# Side-chain replacements in a minibinder against a bacterial cupin

The target is a bacterial cupin type-2 domain-containing protein.

Target sequence: MKIRRVVTSHDDKGKAVVAIDEVSRDVVSFRPGATIANIWSTAGFPVNNDSLKDTAKEISGTTRANGTVFRVIEYAPGVTPRNHRTDSIDYAVVLSGEIDMELDNQVVTLRAGDVLVQRGTIHNWVNRSTAPCVVAFVLIDAKPVEHDGKPLAAHG

Starting binder sequence: GRARKEFLELIRKAKEYFKGRKQPEEIKISKIANDLDENFDSYSEEESKILHKKLMDKIDKFFAV

Modelled complex:
Amino acid sequence: MKIRRVVTSHDDKGKAVVAIDEVSRDVVSFRPGATIANIWSTAGFPVNNDSLKDTAKEISGTTRANGTVFRVIEYAPGVTPRNHRTDSIDYAVVLSGEIDMELDNQVVTLRAGDVLVQRGTIHNWVNRSTAPCVVAFVLIDAKPVEHDGKPLAAHG
Amino acid sequence: GRARKEFLELIRKAKEYFKGRKQPEEIKISKIANDLDENFDSYSEEESKILHKKLMDKIDKFFAV
């Protein structure tokens, strides 16, 4: 997978510039059938846009405490199952292909151009098609979802 | 065999990815991967299956979405 990332910033005169324009170098595949590109992250709200750091290098997990993580994930056909929950709200866009999102009692097929808001729900990604599916995710740190006063468990 | 080969591949990939990382949880995985590599010759096929799953489960917490 090759994902071009373009990151803007400001020069020493305060003018808007492109600070990074490259194919993302922080790309990894550990779980068979899933390839992850780390694009950017933030810590704190409101976000501080004054820093010159490449914060993709500061990603050390699926979420960042009191912050955001921006990832692009490629799911191959037959990607290894991982039924799980993340304590985040996720904004996602399917960039290409299709993928099934399995919830507790239903399955939703998402296709290129579809958008998703995932509100800390347990889920499993299944690519039943014959081509890779590419999804962009922004994961925003959130309180654990509670049911009957108890946090719902992350499976996995 | 296959299980030992797959485990060695995972160990080497983990060492490369987590090398030089600064967060405590990343340092912990880097140490685990280095230790597994140092002892790899002692692991059977069955041990390699078990240890592969354990290492993968630790790593997955960083990447599962």

All structures here are predictions, and every binding outcome is computed from them rather than measured.

## 1. p.Phe18Tyr

Following p.Phe18Tyr, predicted affinity for the target decreases relative to the starting design, which remains the parent. In the binder's first helix, either ring packs against target Phe30, and the variant even adds a hydrogen bond from binder Glu25 to target Ser60. The contacts do not explain the loss, though a polar hydroxyl may suit this hydrophobic patch poorly.

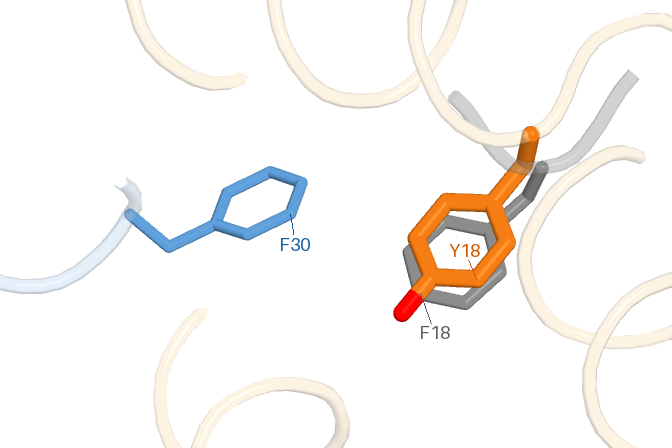
Close-up of p.Phe18Tyr beside target Phe30, with the old side chain in gray, the new one in orange and the target in blue. The close-ups each come from a single predicted structure, whose polar contacts are dashed; some don't hold up in repeat predictions, and the text doesn't count them.

## 2. p.Tyr17Phe/p.Asp60Glu/p.Phe62Tyr

The p.Tyr17Phe/p.Asp60Glu/p.Phe62Tyr variant is expected to lose much of its affinity, and no reliable complex emerges. In the parent, Tyr17 lies against target Val28 and Phe30. In the binder's third helix, Asp60 forms salt bridges with target Arg31 and Arg82, while Phe62 rests on target Ser60 and Gly61. Each replacement is conservative, yet the combination is poorly tolerated, and the parent is kept.

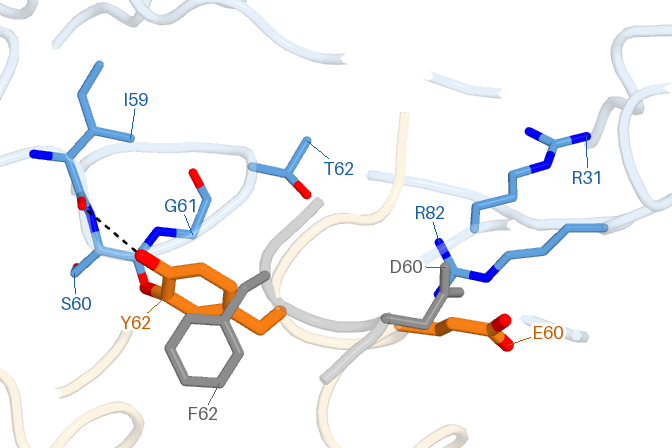
Close-up of p.Phe62Tyr and p.Asp60Glu with target Arg31, Ser60, Gly61, Thr62 and Arg82.

## 3. p.Phe62Pro

With p.Phe62Pro present, the binder's modelled hold on the target loosens, and its placement becomes uncertain. The parent's Phe62 uses its backbone to hydrogen-bond with target Arg71 and the backbone of target Thr62. Proline has no amide hydrogen and restricts the chain's geometry, so it plausibly disturbs this pairing. The replacement is dropped.

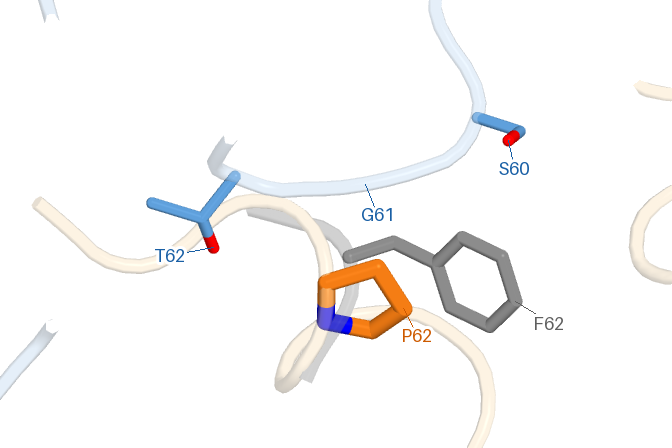
Close-up of p.Phe62Pro with target Ser60, Gly61 and Thr62.

## 4. p.Ile59Ala/p.Phe62Thr/p.Val65His

In silico, the affinity of p.Ile59Ala/p.Phe62Thr/p.Val65His falls far below that of the parent, which stays in place. The variant has no dependable binding geometry. The parent's Ile59 packs on target Phe30, and its terminal Val65 sits against target Ile73, Phe137 and Leu139. All three replacements make hydrophobic side chains smaller or more polar, which probably costs packing, although their separate effects are unknown.

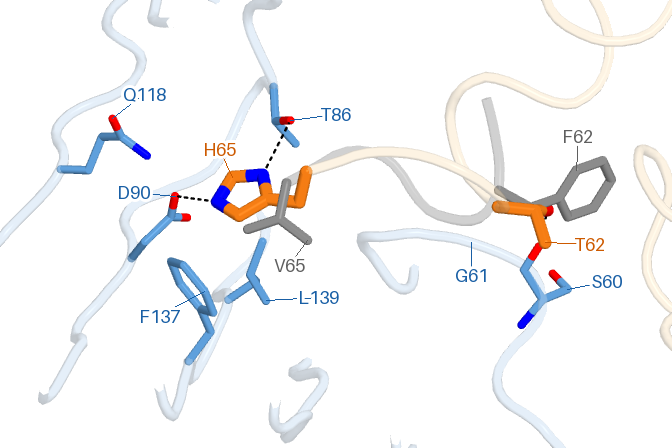
Close-up of p.Val65His and p.Phe62Thr with target Ser60, Gly61, Phe137, Leu139 and nearby residues.

## 5. p.Glu16Lys/p.Ser48Ala/p.Phe62Leu

For p.Glu16Lys/p.Ser48Ala/p.Phe62Leu, the prediction is an improvement in binding, and this variant becomes the parent. Binder positions 16 and 48, in the first and third helices, make no lasting target contact before or after. Leu62 preserves the packing on target Ser60 and Gly61 and the backbone bonds to target Thr62 and Arg71, so an aromatic ring is dispensable here. Leucine may fit better, or alanine may stabilize its helix, but these contacts cannot assign the gain.

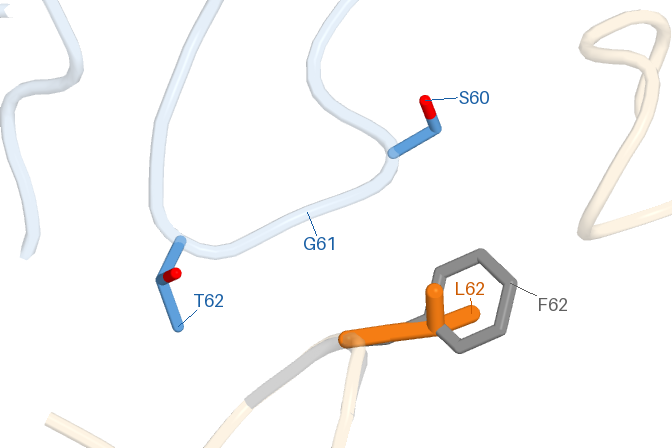
Close-up of p.Phe62Leu with target Ser60, Gly61 and Thr62.

## 6. p.Phe63Met

With p.Phe63Met introduced, computed affinity falls, so the parent keeps its phenylalanine. At the end of the binder's third helix, Phe63 packs against target Val28, Phe30 and Ile36. Methionine reaches Phe30 and Ile36 but loses Val28. New hydrogen bonds, from its backbone to target Arg71 and from binder Tyr17 to target Asn38, do not compensate. A broad, rigid ring appears to cover this surface better than a flexible chain.

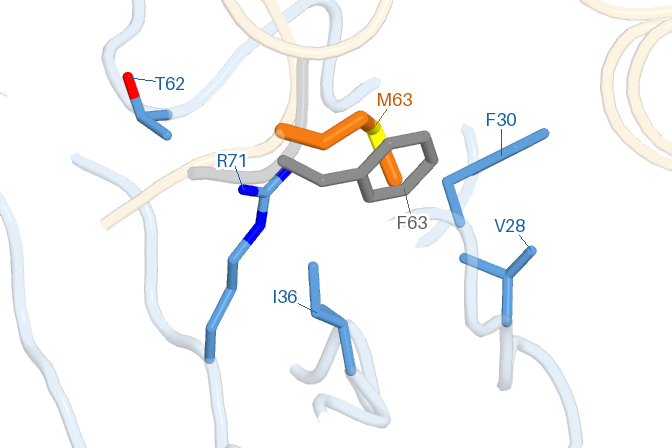
Close-up of p.Phe63Met with target Val28, Phe30, Ile36, Thr62 and Arg71.

## 7. p.Ile59Val/p.Asp60Phe/p.Ala64Phe

Following p.Ile59Val/p.Asp60Phe/p.Ala64Phe, predicted affinity decreases sharply, and the variant is set aside without a credible bound structure. In the parent, Ile59 touches target Phe30, Asp60 lies against target Arg82, and Ala64, in the binder's tail, meets target His84. Crowding by the two new rings, loss of the negative charge and the shorter reach of valine are all possible causes.

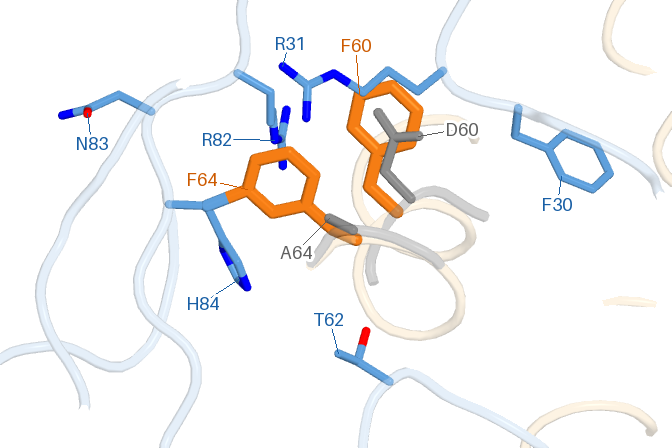
Close-up of p.Ala64Phe and p.Asp60Phe with target Phe30, Arg31, Thr62, Arg82 and His84.

## 8. p.Phe18Leu

The p.Phe18Leu variant is predicted to lose a great deal of affinity and cannot be placed on the target with confidence. Leucine is still hydrophobic, but lacks the flat face that binder Phe18 offers target Phe30. Together with the milder loss for tyrosine, this suggests a preference for an unsubstituted aromatic ring, whether for target contact or for the binder's own packing. Phe18 stays.

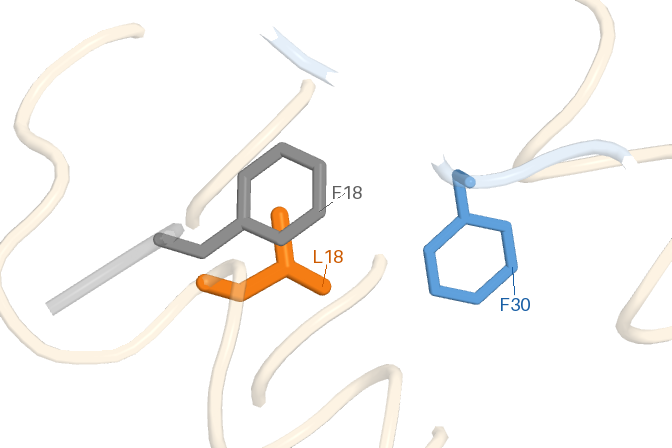
Close-up of p.Phe18Leu beside target Phe30.

## 9. p.Glu46Lys

With p.Glu46Lys present, the modelled hold on the target stays about the same, and the parent is retained. Neither side chain at this third-helix position engages the target consistently, which probably explains why a charge reversal matters so little. Binder Tyr17 gains packing on target Asp26 and a hydrogen bond to target Asn38, with no evident benefit.

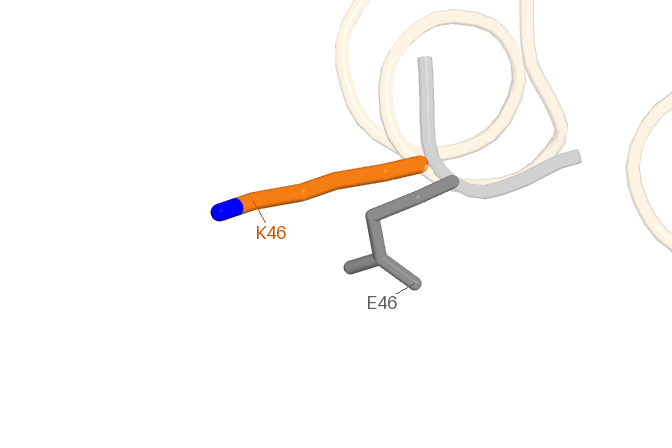
Close-up of p.Glu46Lys, with no target residue near enough to be drawn.

## 10. p.Glu26Asn/p.Lys61Leu/p.Val65Gln

In silico, the affinity of p.Glu26Asn/p.Lys61Leu/p.Val65Gln declines relative to the parent, and the variant is not carried forward. Asn26, in the binder's second helix, adds a hydrogen bond to the backbone of target Ser60, while Leu61 gives up lysine's marginal contact with target Thr62.

Gln65 keeps target Ile73 but loses Phe137 and Leu139, and its backbone bonds to target His84 instead of His123 and Trp125. Binder Leu62 also loses its bond to target Arg71. A polar amide in the hydrophobic terminal site is a likely, though not isolated, cause.

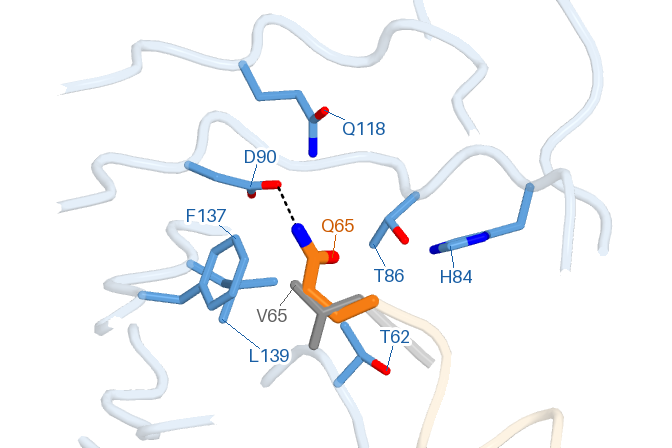
Close-up of p.Val65Gln with target His84, Phe137, Leu139 and nearby residues.

## 11. p.Glu26Gln/p.Asp60Ser/p.Lys61Pro

For p.Glu26Gln/p.Asp60Ser/p.Lys61Pro, predicted binding improves, making this the new parent. Gln26 still packs on target Ser60 and now hydrogen-bonds to the backbone of target Ile59, as suits an amide that can donate to a carbonyl. Binder Ser60 trades aspartate's packing on target Arg82 for a backbone hydrogen bond to it. Pro61 bonds through its backbone to target Thr62, which lysine only grazes, and may help fix the chain's path. Binder Tyr17 again bonds to target Asn38. No single replacement can be credited.

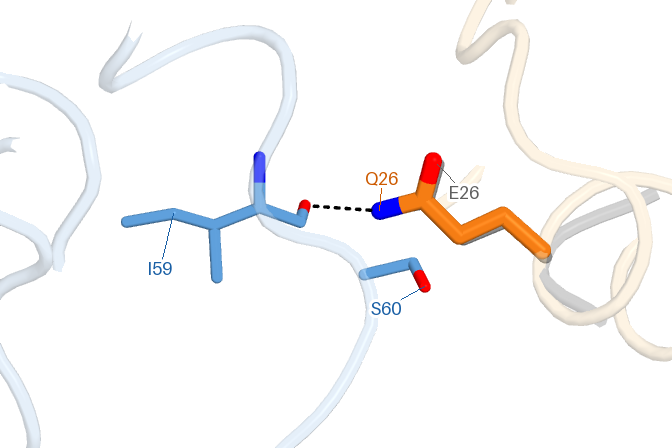
Close-up of p.Glu26Gln with target Ile59 and Ser60.

## 12. p.Leu10Met/p.Phe63Leu/p.Ala64Met

With p.Leu10Met/p.Phe63Leu/p.Ala64Met introduced, computed affinity falls steeply and no trustworthy complex forms, leaving the parent unchanged. The parent's Leu10 and Phe63 both pack on target Phe30, while Ala64 lies against target Arg82 and His84. Losing the ring at 63 is consistent with the earlier methionine result there, but either new methionine could also contribute.

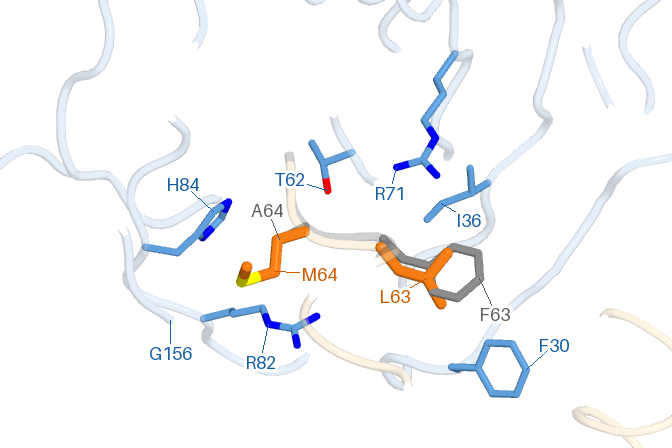
Close-up of p.Ala64Met and p.Phe63Leu with target Phe30, Ile36, Arg82, His84 and nearby residues.

## 13. p.Gln26Met/p.Leu62Met/p.Val65Trp

Following p.Gln26Met/p.Leu62Met/p.Val65Trp, predicted affinity decreases greatly, and the parent stands. Met26 loses the hydrogen bond to target Ile59, and Met62 loses target Gly61 and Arg71. Trp65 still touches target Ile73 and Phe137, but no longer Leu139, and its backbone bonds to target His123 and Trp125 disappear. The indole may be too large to let the terminus seat properly, though the losses span all three sites. New bonds from binder Gln23 to the backbone of target Lys57 and Glu58 do not offset them.

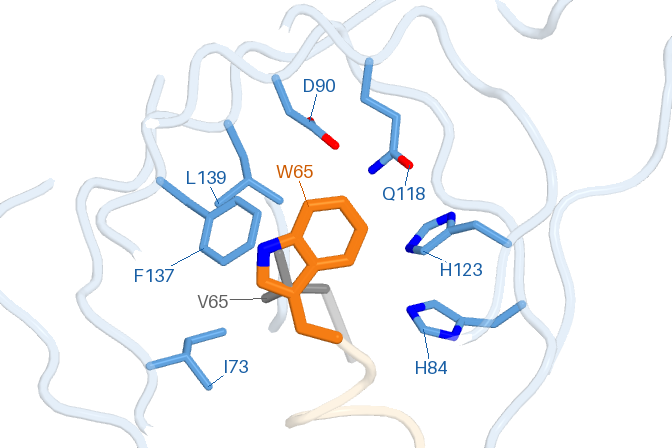
Close-up of p.Val65Trp with target Ile73, His84, His123, Phe137, Leu139 and nearby residues.

## 14. p.Leu10Ile/p.Ala14Arg/p.Glu25Val

The p.Leu10Ile/p.Ala14Arg/p.Glu25Val variant is expected to bind far more weakly, has no well-defined position on the target, and is discarded. In the parent, Leu10 packs on target Phe30, Ala14 just brushes the same ring, and Glu25 scarcely reaches target Ser60. A long, charged arginine could crowd the hydrophobic cluster, and the two β-branched replacements could weaken their helices.

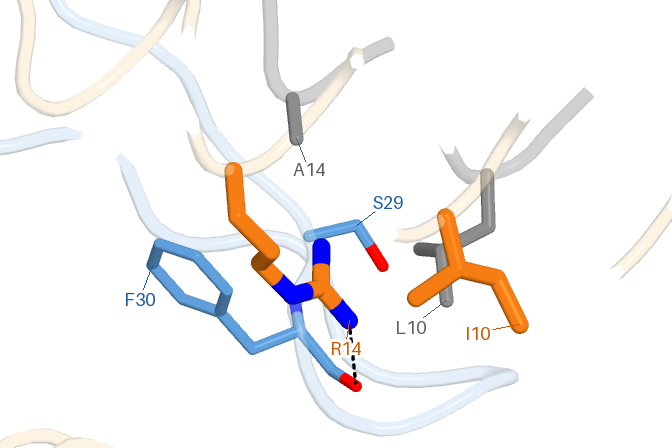
Close-up of p.Ala14Arg and p.Leu10Ile with target Ser29 and Phe30.

## 15. p.Ser60Asp

With p.Ser60Asp present, the modelled hold on the target tightens, and the variant becomes the parent. Binder Ser60 offers target Arg82 only a backbone hydrogen bond, whereas the restored aspartate packs against it and forms a salt bridge. Charge complementarity is the natural explanation. This reversal also suggests that the gain in variant 11 comes from Gln26, Pro61 or both, rather than from serine.

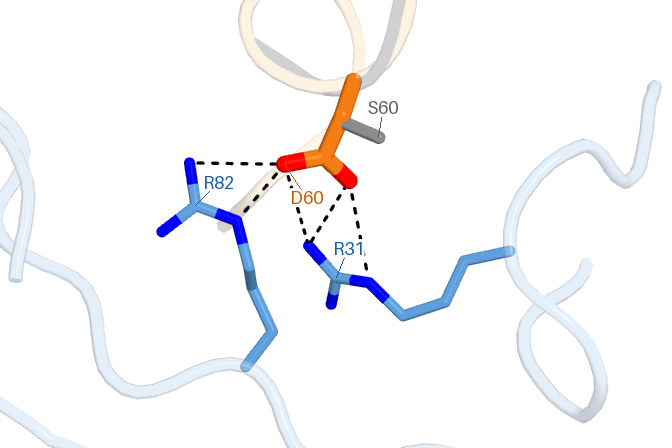
Close-up of p.Ser60Asp with target Arg31 and Arg82.

## 16. p.Ala64Val

In silico, the affinity of p.Ala64Val improves over the parent, and the replacement is kept. Like alanine, binder Val64 packs on target Arg82 and His84 and bonds through its backbone to target Thr62. With the partners unchanged, the gain may reflect fuller packing by the extra methyl groups or a preference for an extended backbone.

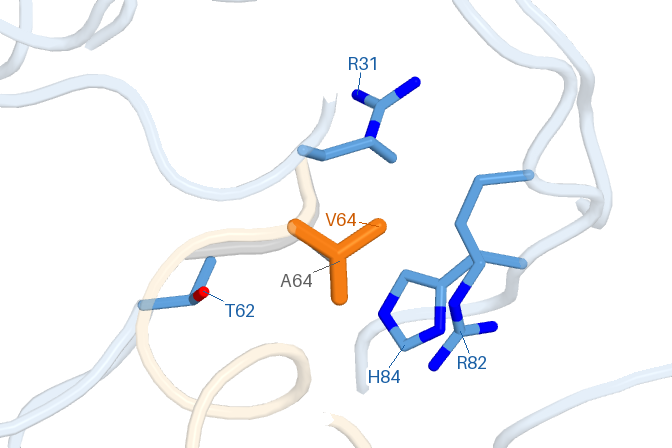
Close-up of p.Ala64Val with target Arg31, Thr62, Arg82 and His84.

## What the target favors

Variant 16 is the best design overall, with a confidently modelled interface and far stronger predicted binding than the start. It carries p.Glu16Lys/p.Glu26Gln/p.Ser48Ala/p.Lys61Pro/p.Phe62Leu/p.Ala64Val.

Final binder sequence: GRARKEFLELIRKAKKYFKGRKQPEQIKISKIANDLDENFDSYSEEEAKILHKKLMDKIDPLFVV

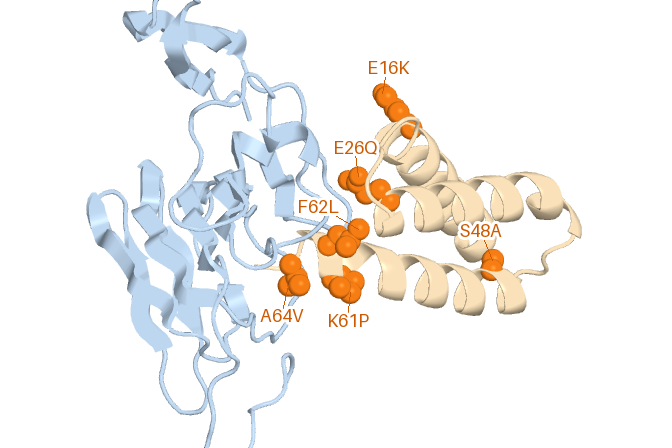
The whole final complex, with the target in pale blue, the binder in pale orange and side chains that differ from the start as orange spheres.

The predictions favor a hydrophobic cluster around target Phe30, built from binder Leu10, Tyr17, Phe18, Met56, Ile59 and Phe63. Single replacements support phenylalanine at both 18 and 63. Polar contacts border the cluster, with binder Lys13 bonding to the backbone of target Ser29 and binder Arg21 pairing with target Asp26, though neither is varied here.

Near the binder's C-terminus, the models favor aspartate at 60 facing target Arg82, and a backbone at 61, 62 and 64 able to bond with target Thr62. Proline is accommodated at 61 and leucine at 62. Compact, nonpolar valine suits both 64, against target Arg82 and His84, and 65, against target Ile73, Phe137 and Leu139. Glutamine at binder position 26 reaches the backbone of target Ile59.

The predictions argue against proline at binder position 62, tyrosine or leucine at 18, and methionine at 63. On the weaker evidence of combined replacements, they also disfavor large side chains at 14 and 64, and polar or bulky ones at 65. Extra peripheral hydrogen bonds do not appear to make up for lost hydrophobic fit.